Student: The target is the small subunit of bacterial molybdopterin converting factor. Where does the nanobody sit on it?

Target sequence: MIQISFFLYNVLADAVGARQIHKTVPEGTPLLEAIQKLASEYPGAFQTLLLPNGDLSNYLKVFVNGRLVGQPDSRKILRDGDAIMLFPAVSGG

Starting nanobody: QVQLVESGGGLVQAGGSLRLSCAASGSISKGYVMGWYRQAPGKQRELVAAIDSRGDAVYADSVKGRFTISRDNAKNTVYLQMNSLKPGDTAVYYCNLFSLLGGRAYQYWGQGTQVTVSS

The predicted pose of the binder on its target:
Amino acid sequence: MIQISFFLYNVLADAVGARQIHKTVPEGTPLLEAIQKLASEYPGAFQTLLLPNGDLSNYLKVFVNGRLVGQPDSRKILRDGDAIMLFPAVSGG
Amino acid sequence: QVQLVESGGGLVQAGGSLRLSCAASGSISKGYVMGWYRQAPGKQRELVAAIDSRGDAVYADSVKGRFTISRDNAKNTVYLQMNSLKPGDTAVYYCNLFSLLGGRAYQYWGQGTQVTVSS
């Protein structure tokens, strides 16, 4: 098992009710699966941020350890201590 | 320990421009994200723009095409060029630095700079 941290921003933080969430996940967990699991724990909070097939939408920007990641990098295997920023780039004013 | 120093806020008429600067000093890791947040009266603080160490940037949709974030890695300084300002951009703007140092995540905040856009 490894420990990771999610940092949530803007409307996502509001919908979840937290700005930081710590998670313990199995070794070998891909980034995308960790995001999908988090989304399943907060029904509706990730509306429009994930595509119906579970991939990241263009409205969810993800940084891992201070680096912006794209869709191919969503399969990257997480390591203990990884810090994941989730920034919803949605219209809001 | 990191200190953030903001500058560039002020009063401007709608349609005008401002440039914000935020200089970071102290012990900063290679893998960090700098960004600008804003908080209008009665509203929650929101991330407006962020930029990683490679210069890859993201923007809130409300400022896309009008605001440009940039950075000078040698100076650990981030800039926010704000063009075509609207009264709805009125807020206190905060600089933020998110960094990993020694395997721990740290966030640092500036004290904020007021931006006021008059109609």
């Amino acid at each position: 098992m490894i420990q990771i941290s999610f940092f949530l921003y803007n409307v996502l933080a509001d919908a979840v009710g937290a700005r930081q969430i710590h998670k313990t996940v199995p070794e070998g967990t891909p980034l995308l699966e960790a995001i999908q699991k988090l989304a399943s724990e907060y029904p509706g909070a990730f509306q429009t941020l994930l595509l119906p097939n579970g991939d990241l939408s263009n409205y969810l920007k993800v940084f891992v350890n201070g680096r912006l990641v794209g869709q191919p990098d969503s399969r990257k295997i997480l390591r203990d201590g990884d810090a994941i920023m989730l920034f919803p780039a949605v219209s809001g004013g | 320990q990191v200190q953030l120093v903001e500058s560039g806020g002020g009063l401007v008429q709608a349609g005008g421009s401002l440039r914000l600067s935020c200089a970071a000093s102290g012990s900063i890791s290679k893998g960090y994200v700098m960004g600008w947040y804003r908080q209008a009266p009665g509203k929650q603080r929101e991330l407006v723009a962020a930029i990683d160490s490679r210069g890859d940037a993201v923007y809130a949709d409300s400022v896309k095409g009008r605001f440009t974030i940039s950075r000078d890695n040698a100076k650990n300084t981030v800039y926010l060029q704000m063009n075509s300002l609207k009264p709805g951009d009125t807020a206190v703007y905060y600089c933020n630095l998110f960094s990993l140092l020694g395997g721990r995540a740290y966030q640092y905040w500036g004290q904020g700079t007021q931006v006021t856009v008059s109609s």

Tutor: On strands bearing target Phe7, Phe63, Met85 and Phe87, and on neighbouring loops. Every binding verdict here is computed from the interface of a predicted structure, with neither measured. Numbering runs sequentially along each chain. Mutated residues are always the binder's, and the partners they touch are the target's.

Student: Lys30 has no steady partner, while Val33 rests against Phe63, Gly66 and Met85. Is binding tighter, looser or the same with p.Lys30Arg and p.Val33Thr in CDR1?

Tutor: Looser, by prediction, with no reliable placement. Threonine's hydroxyl may suit that greasy patch poorly.

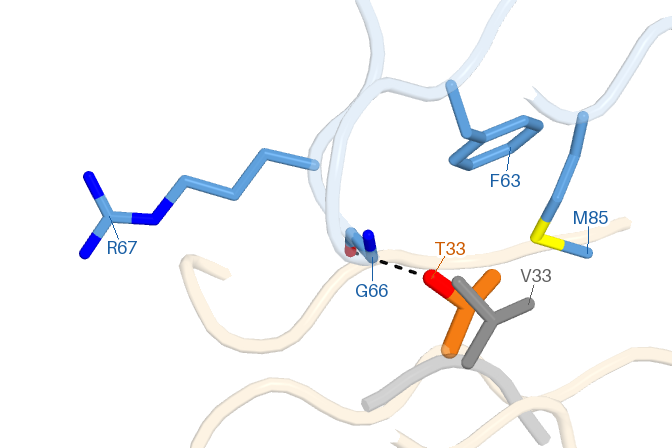
Binder p.Val33Thr by target Phe63 and Met85, with the old side chain gray, the new orange and target residues blue. Here and below, any dashes link polar atoms that lie close in one sampled model; a bond that most other predictions lack is treated as absent in the text.

Student: In CDR2, Asp52 meets Phe63 and hydrogen-bonds to Leu68's backbone; Val58 contacts Lys61, Phe63, Leu68 and Phe87. Do p.Asp52Phe and p.Val58Gln make a better binder?

Tutor: No, predicted far worse. The pose is uncertain, but phenylalanine's side chain cannot supply that hydrogen bond.

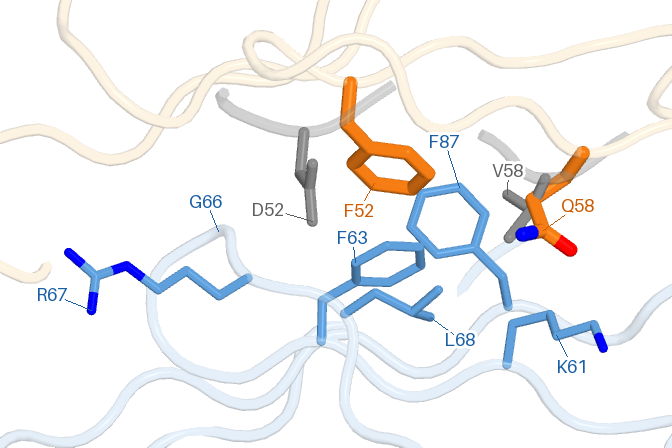
Binder p.Asp52Phe and p.Val58Gln by target Phe63 and Leu68.

Student: Ser53 grazes Gly66, and CDR3's Phe98 lies against Phe7, Ala83 and Met85. Would p.Ser53Asp with p.Phe98Met bind less well?

Tutor: No, it is predicted to bind better and becomes the current lead. Asp53 forms a salt bridge with target Arg67, which binder Asp52 now touches too. Met98 only brushes Phe7 and Tyr9, so the charge pairing is a plausible, unisolated cause.

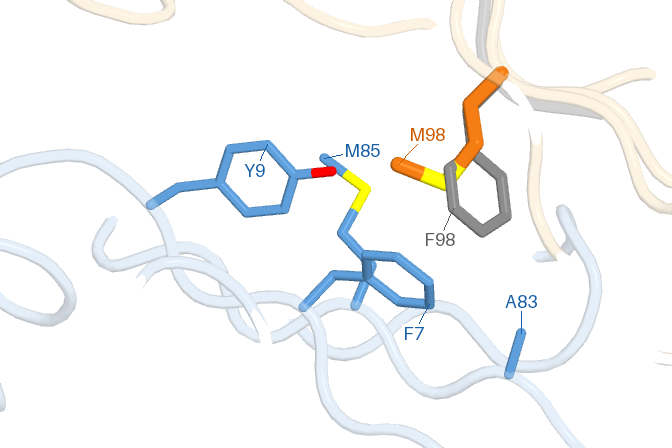
Binder p.Phe98Met by target Phe7, Tyr9 and Met85.

Student: Gly31 and Tyr32 skim Gly66. Arg54 bonds to Leu68's backbone beside the similarly charged target Arg67. Is binding worse or better with p.Gly31His, p.Tyr32Ser, p.Arg54Tyr and, at the Phe87 contact, p.Val58Asn?

Tutor: Far worse, as modelled, without a dependable pose. Polar asparagine on a hydrophobic patch may contribute.

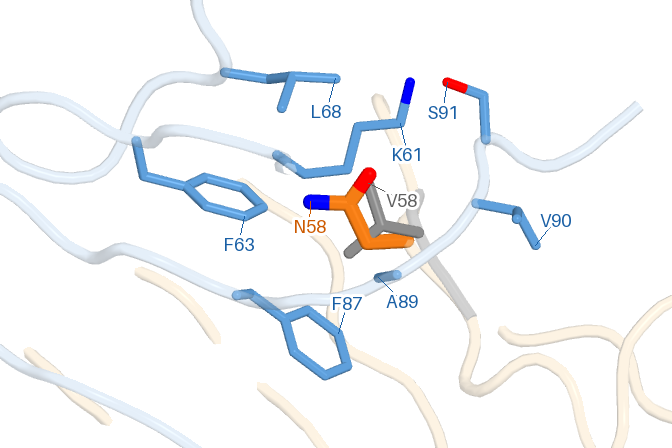
Binder p.Val58Asn, overlaid on the earlier pose, by target Phe63 and Phe87.

Student: Take Gly31, Tyr32 and Val33, all by Gly66, and Val58 again. What is the verdict on p.Gly31Pro, p.Tyr32Arg, p.Val33Thr and p.Val58Thr?

Tutor: Much looser, computationally, and the placement is unclear. Both threonines keep valine's shape but add polarity, perhaps unwelcome around target Phe63.

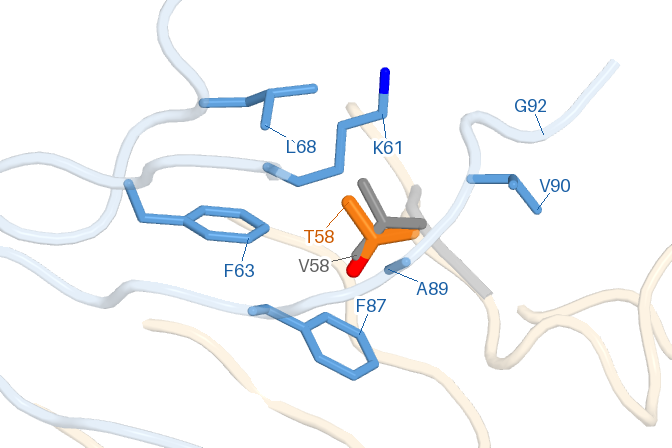
Binder p.Val58Thr, overlaid on the earlier pose, by target Lys61 and Phe63.

Student: Leu100 leans on Asn65 and Ala83. Does p.Leu100Phe improve the binder alongside p.Gly31Ala, p.Asp52Gln and p.Val58Met, around target Gly66 and Phe63?

Tutor: No, predicted far worse, with no trustworthy arrangement. Every replacement is larger, so crowding is possible.

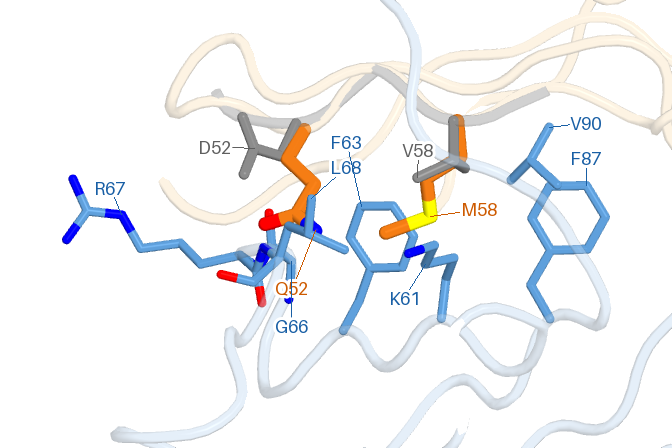
Binder p.Val58Met and p.Asp52Gln, overlaid on the earlier pose, by target Phe63 and Leu68.

Student: Tyr32 grazes Gly66; Tyr59 touches Gly92 and pairs backbones with Val90. Would p.Tyr32Asn with p.Tyr59Leu bind less well?

Tutor: Yes, much less well in the prediction. No clear pose emerges, though leucine might disturb the pairing with the target's tail.

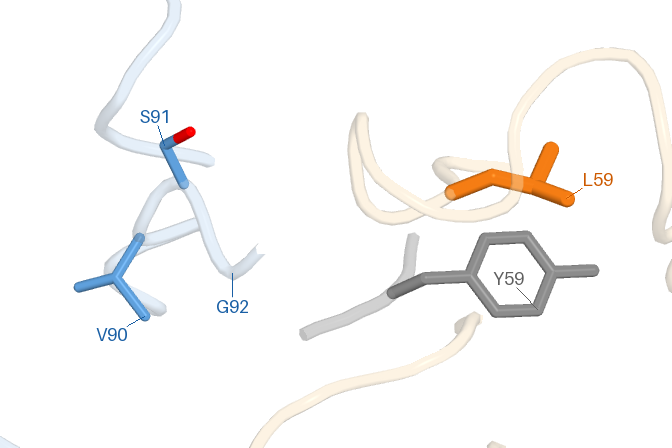
Binder p.Tyr59Leu by target Val90 and Gly92.

Student: Ala50 brushes Phe63, Asp53 pairs with Arg67, and Tyr32 and Val58 sit as before. Is binding worse or better with p.Tyr32Leu, p.Ala50Phe, p.Asp53Glu and p.Val58Ile?

Tutor: Predicted far worse, with the docking unresolved. Charge is preserved, so extra bulk near target Phe63 is a reasonable suspect.

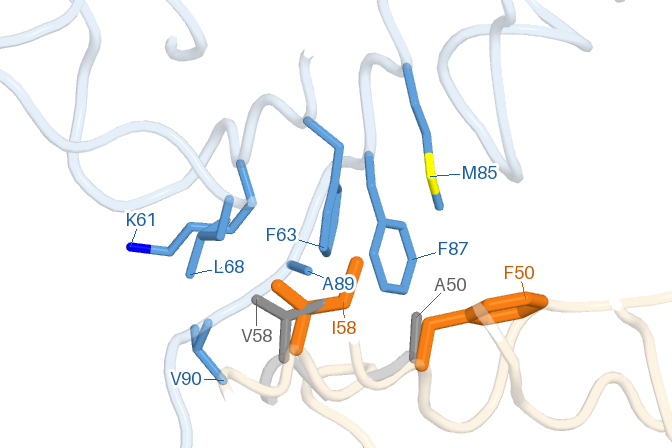
Binder p.Val58Ile and p.Ala50Phe, overlaid on the earlier pose, by target Phe63 and Phe87.

Student: Tighter, looser or the same with p.Tyr32Ser and p.Asp53Gln, at the Gly66 and Arg67 contacts?

Tutor: Looser is the prediction. The pose is unreliable, but neutral glutamine cannot keep a salt bridge, which probably matters.

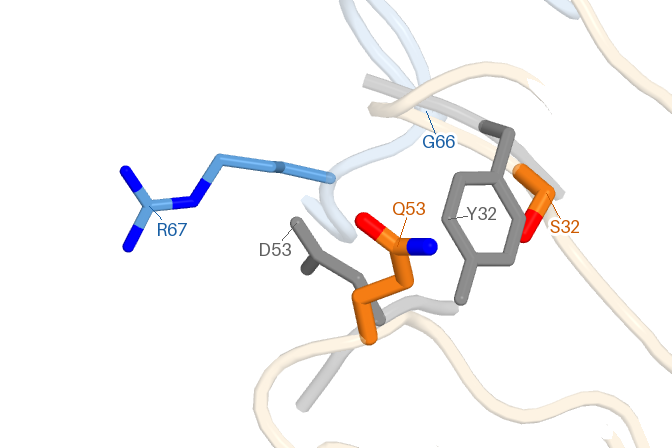
Binder p.Asp53Gln and p.Tyr32Ser by target Gly66 and Arg67.

Student: Binder Asp52, Asp53, Arg54 and Asp56 together hold target Arg67 and Leu68. Is the p.Asp52Asn, p.Asp53Phe, p.Arg54Pro and p.Asp56Met variant better?

Tutor: No, predicted worse. Asn52 keeps Phe63 but bonds to Gly66's backbone instead, Met56 still meets Leu68, and Phe53 and Pro54 lack steady partners. Losing the salt bridge and the Leu68 hydrogen bonds likely hurts.

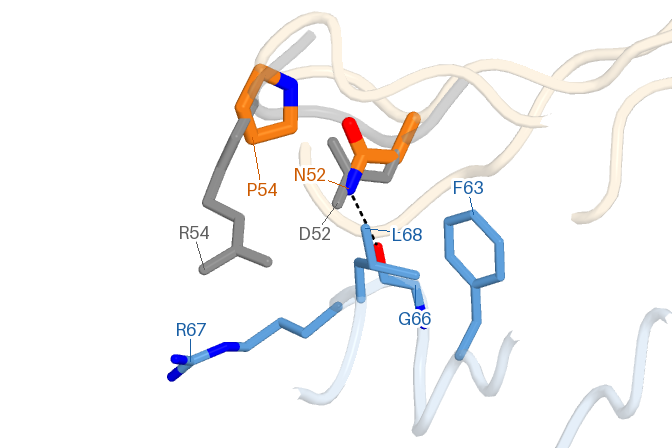
Binder p.Asp52Asn and p.Arg54Pro by target Gly66, Arg67 and Leu68.

Student: Val33, Ala50 and Asp52 border Phe63, while Leu100 meets Asn65 and Ala83. Would p.Val33Ala, p.Ala50Glu, p.Asp52Met and p.Leu100Val weaken binding?

Tutor: Yes, greatly, as modelled, leaving no credible pose. Burying glutamate and removing a hydrogen bond could both be costly.

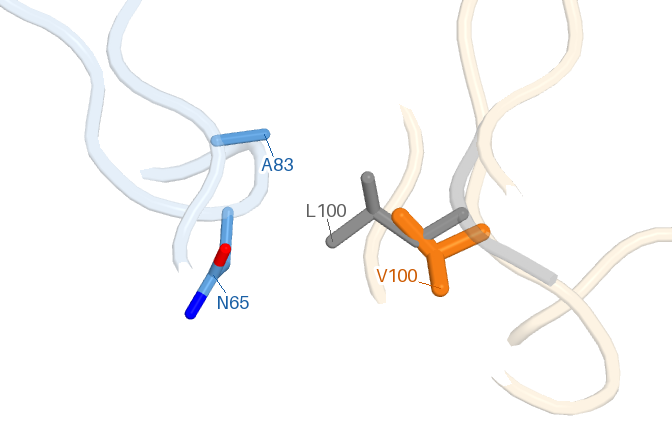
Binder p.Leu100Val, overlaid on the earlier pose, by target Asn65 and Ala83.

Student: Is binding worse or better with p.Ala50Ile, beside Phe63, and p.Tyr59Gly, at the Val90 backbone pairing?

Tutor: Computed to be far worse, with uncertain placement. Isoleucine may crowd the interface, and glycine may slacken the backbone.

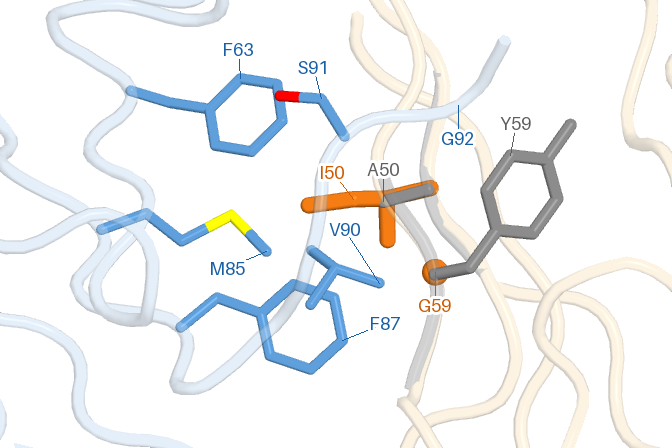
Binder p.Tyr59Gly and p.Ala50Ile, overlaid on the earlier pose, by target Phe63 and Val90.

Student: CDR3's Gly103 just reaches Gly81. What is the verdict on p.Gly103Arg with p.Tyr59His, again opposite Val90?

Tutor: About the same predicted binding, so neither is kept. Arg103 touches Gly81 and forms a salt bridge with Asp80, while His59 loses steady contact. Gain and loss may cancel.

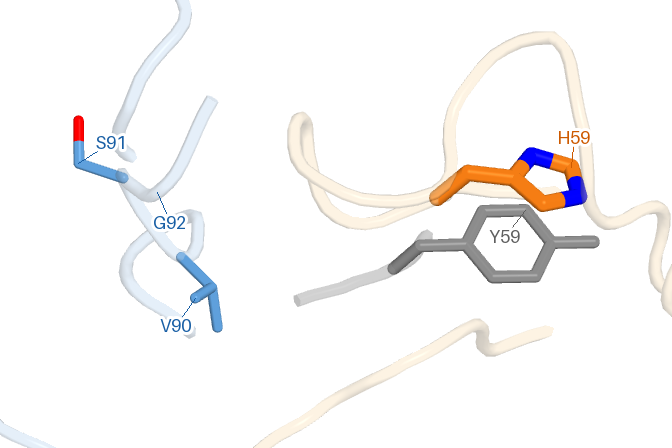
Binder p.Tyr59His by target Val90 and Gly92.

Student: Tyr32 still skims Gly66, and Val58 meets Lys61, Phe63, Leu68 and Phe87. Do p.Tyr32Asn and p.Val58Ala make a better binder?

Tutor: Yes, predicted far better, and this becomes the current lead. Asn32 still skims Gly66, Ala58 gives up only Leu68, and binder Ala50 settles against Phe63. A smaller residue 58 may allow closer seating, although neither mutation appears alone.

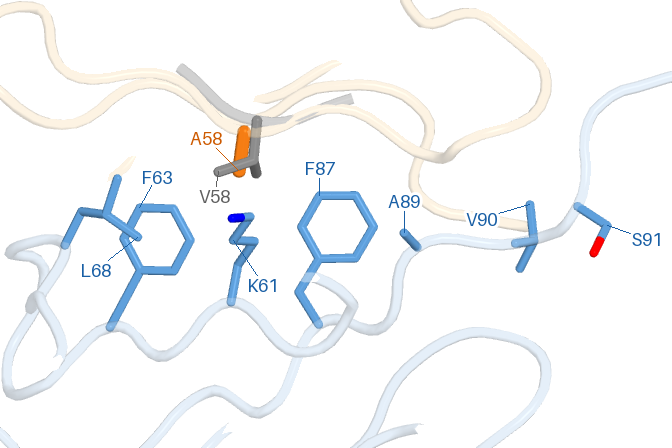
Binder p.Val58Ala by target Lys61, Phe63 and Phe87.

Student: Asp53 pairs with Arg67, and Met98 now rests on Phe7 and Met85. Would p.Asp53Ser with p.Met98Trp bind less well?

Tutor: Yes, far less well, by prediction. Trp98 covers Phe7, Ala83 and Met85, but Ser53 merely grazes Gly66. The missing salt bridge seems the likelier cause.

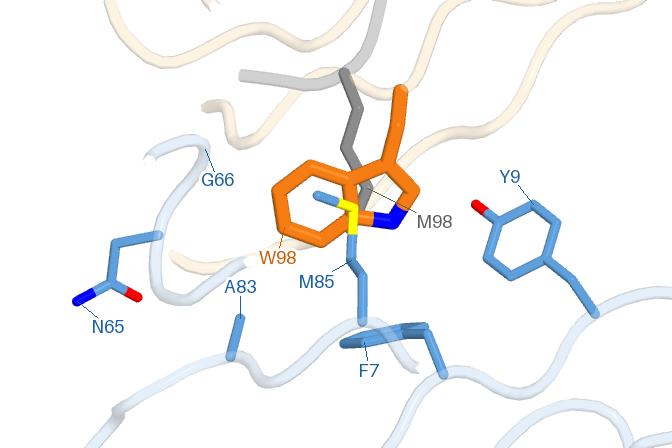
Binder p.Met98Trp by target Phe7, Ala83 and Met85.

Student: Tyr59 now brushes Phe87 and Ala89, Met98 and Ala105 share Phe7, and Leu100 meets Asn65 and Ala83. Worse or better with p.Tyr59Glu, p.Met98Trp, p.Leu100Met and p.Ala105Val?

Tutor: Better, as computed, making this the current lead. Glu59 pairs backbones with Val90 and touches Gly92. Trp98 spans Phe7, Asn65, Gly66, Ala83 and Met85, while Met100 and Val105 keep the same partners. Broader packing may help, and tryptophan is evidently tolerated here, with binder Asp53 retained.

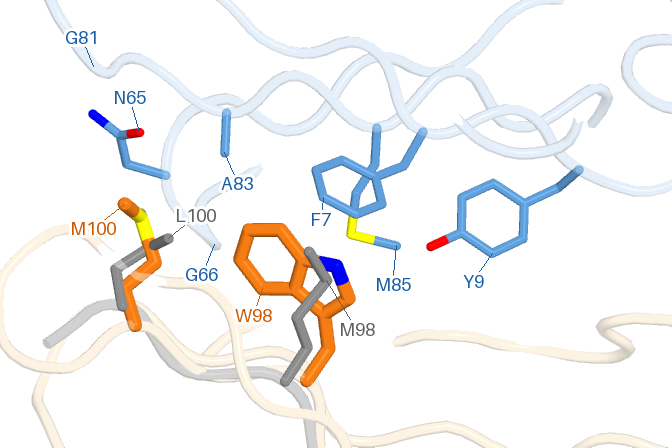
Binder p.Met98Trp and p.Leu100Met by target Phe7, Asn65 and Ala83.

Student: Arg54 lies along Arg67 and bonds to Leu68's backbone; Val105 touches Phe7. Tighter, looser or the same with p.Arg54Trp and p.Val105Asn?

Tutor: Looser, in the model. Trp54 keeps Arg67 without the hydrogen bond, Asn105 hardly reaches Phe7, and binder Val33 and Trp98 lose some packing. Those losses apparently outweigh any relief of charge repulsion.

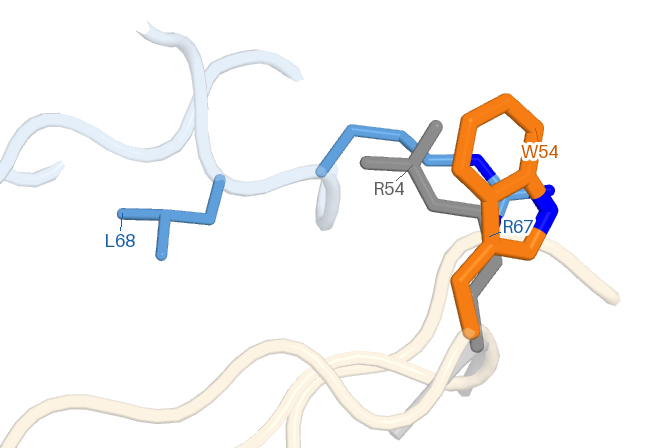
Binder p.Arg54Trp by target Arg67 and Leu68.

Student: Asp52 and Arg54 both touch Arg67 and bond to Leu68's backbone. Is p.Asp52Gly with p.Arg54Met the better binder?

Tutor: No, predicted far worse. Gly52 only brushes Phe63 and Gly66, and Met54 retains Arg67. Both hydrogen bonds vanish, as does binder Asp53's salt bridge, suggesting that these neighbours work together.

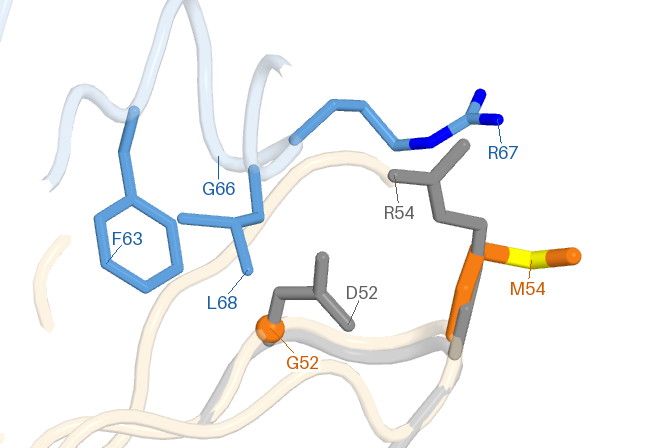
Binder p.Asp52Gly and p.Arg54Met by target Phe63, Arg67 and Leu68.

Student: Which design is best overall?

Tutor: The one carrying p.Tyr32Asn, p.Ser53Asp, p.Val58Ala, p.Tyr59Glu, p.Phe98Trp, p.Leu100Met and p.Ala105Val. It is predicted to bind far better than the start, with a confidently modelled interface.

Final sequence: QVQLVESGGGLVQAGGSLRLSCAASGSISKGNVMGWYRQAPGKQRELVAAIDDRGDAAEADSVKGRFTISRDNAKNTVYLQMNSLKPGDTAVYYCNLWSMLGGRVYQYWGQGTQVTVSS

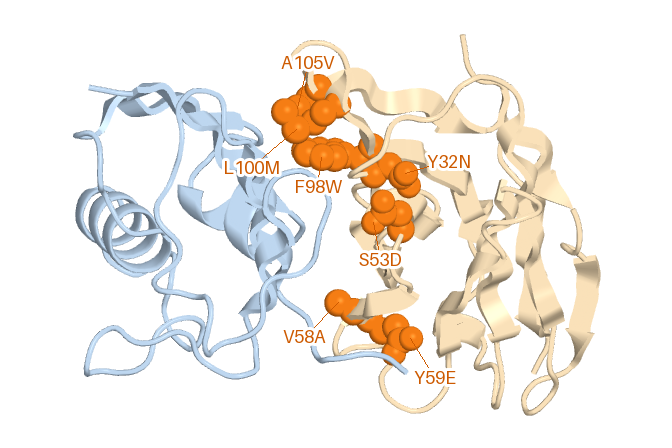
The final complex, with the target pale blue, the binder pale orange and side chains that differ from the start as orange spheres.

Student: What does this target want from a binder?

Tutor: The predictions favor a polar CDR2 grip on the target's Arg67 and Leu68 loop: binder Asp53 for the salt bridge, flanked by Asp52 and Arg54 for hydrogen bonds to the backbone. Over target Phe63 and Phe87, they favor small nonpolar side chains, namely binder Val33, Ala50 and Ala58.

Around target Phe7 and Ala83 there is room for more hydrophobic bulk, supplied by binder Trp98, Met100 and Val105, though these arrive together. Framework Tyr37 and Leu47 cover target Tyr9, and binder Ala57 and Glu59 pair backbones with the target's tail.

Avoid removing the negative charge at binder position 53, giving up the hydrogen bonds at 52 and 54, or putting bulky or polar residues at 50 and 58. Variants with such changes all fare worse in the predictions, although each carries other mutations too.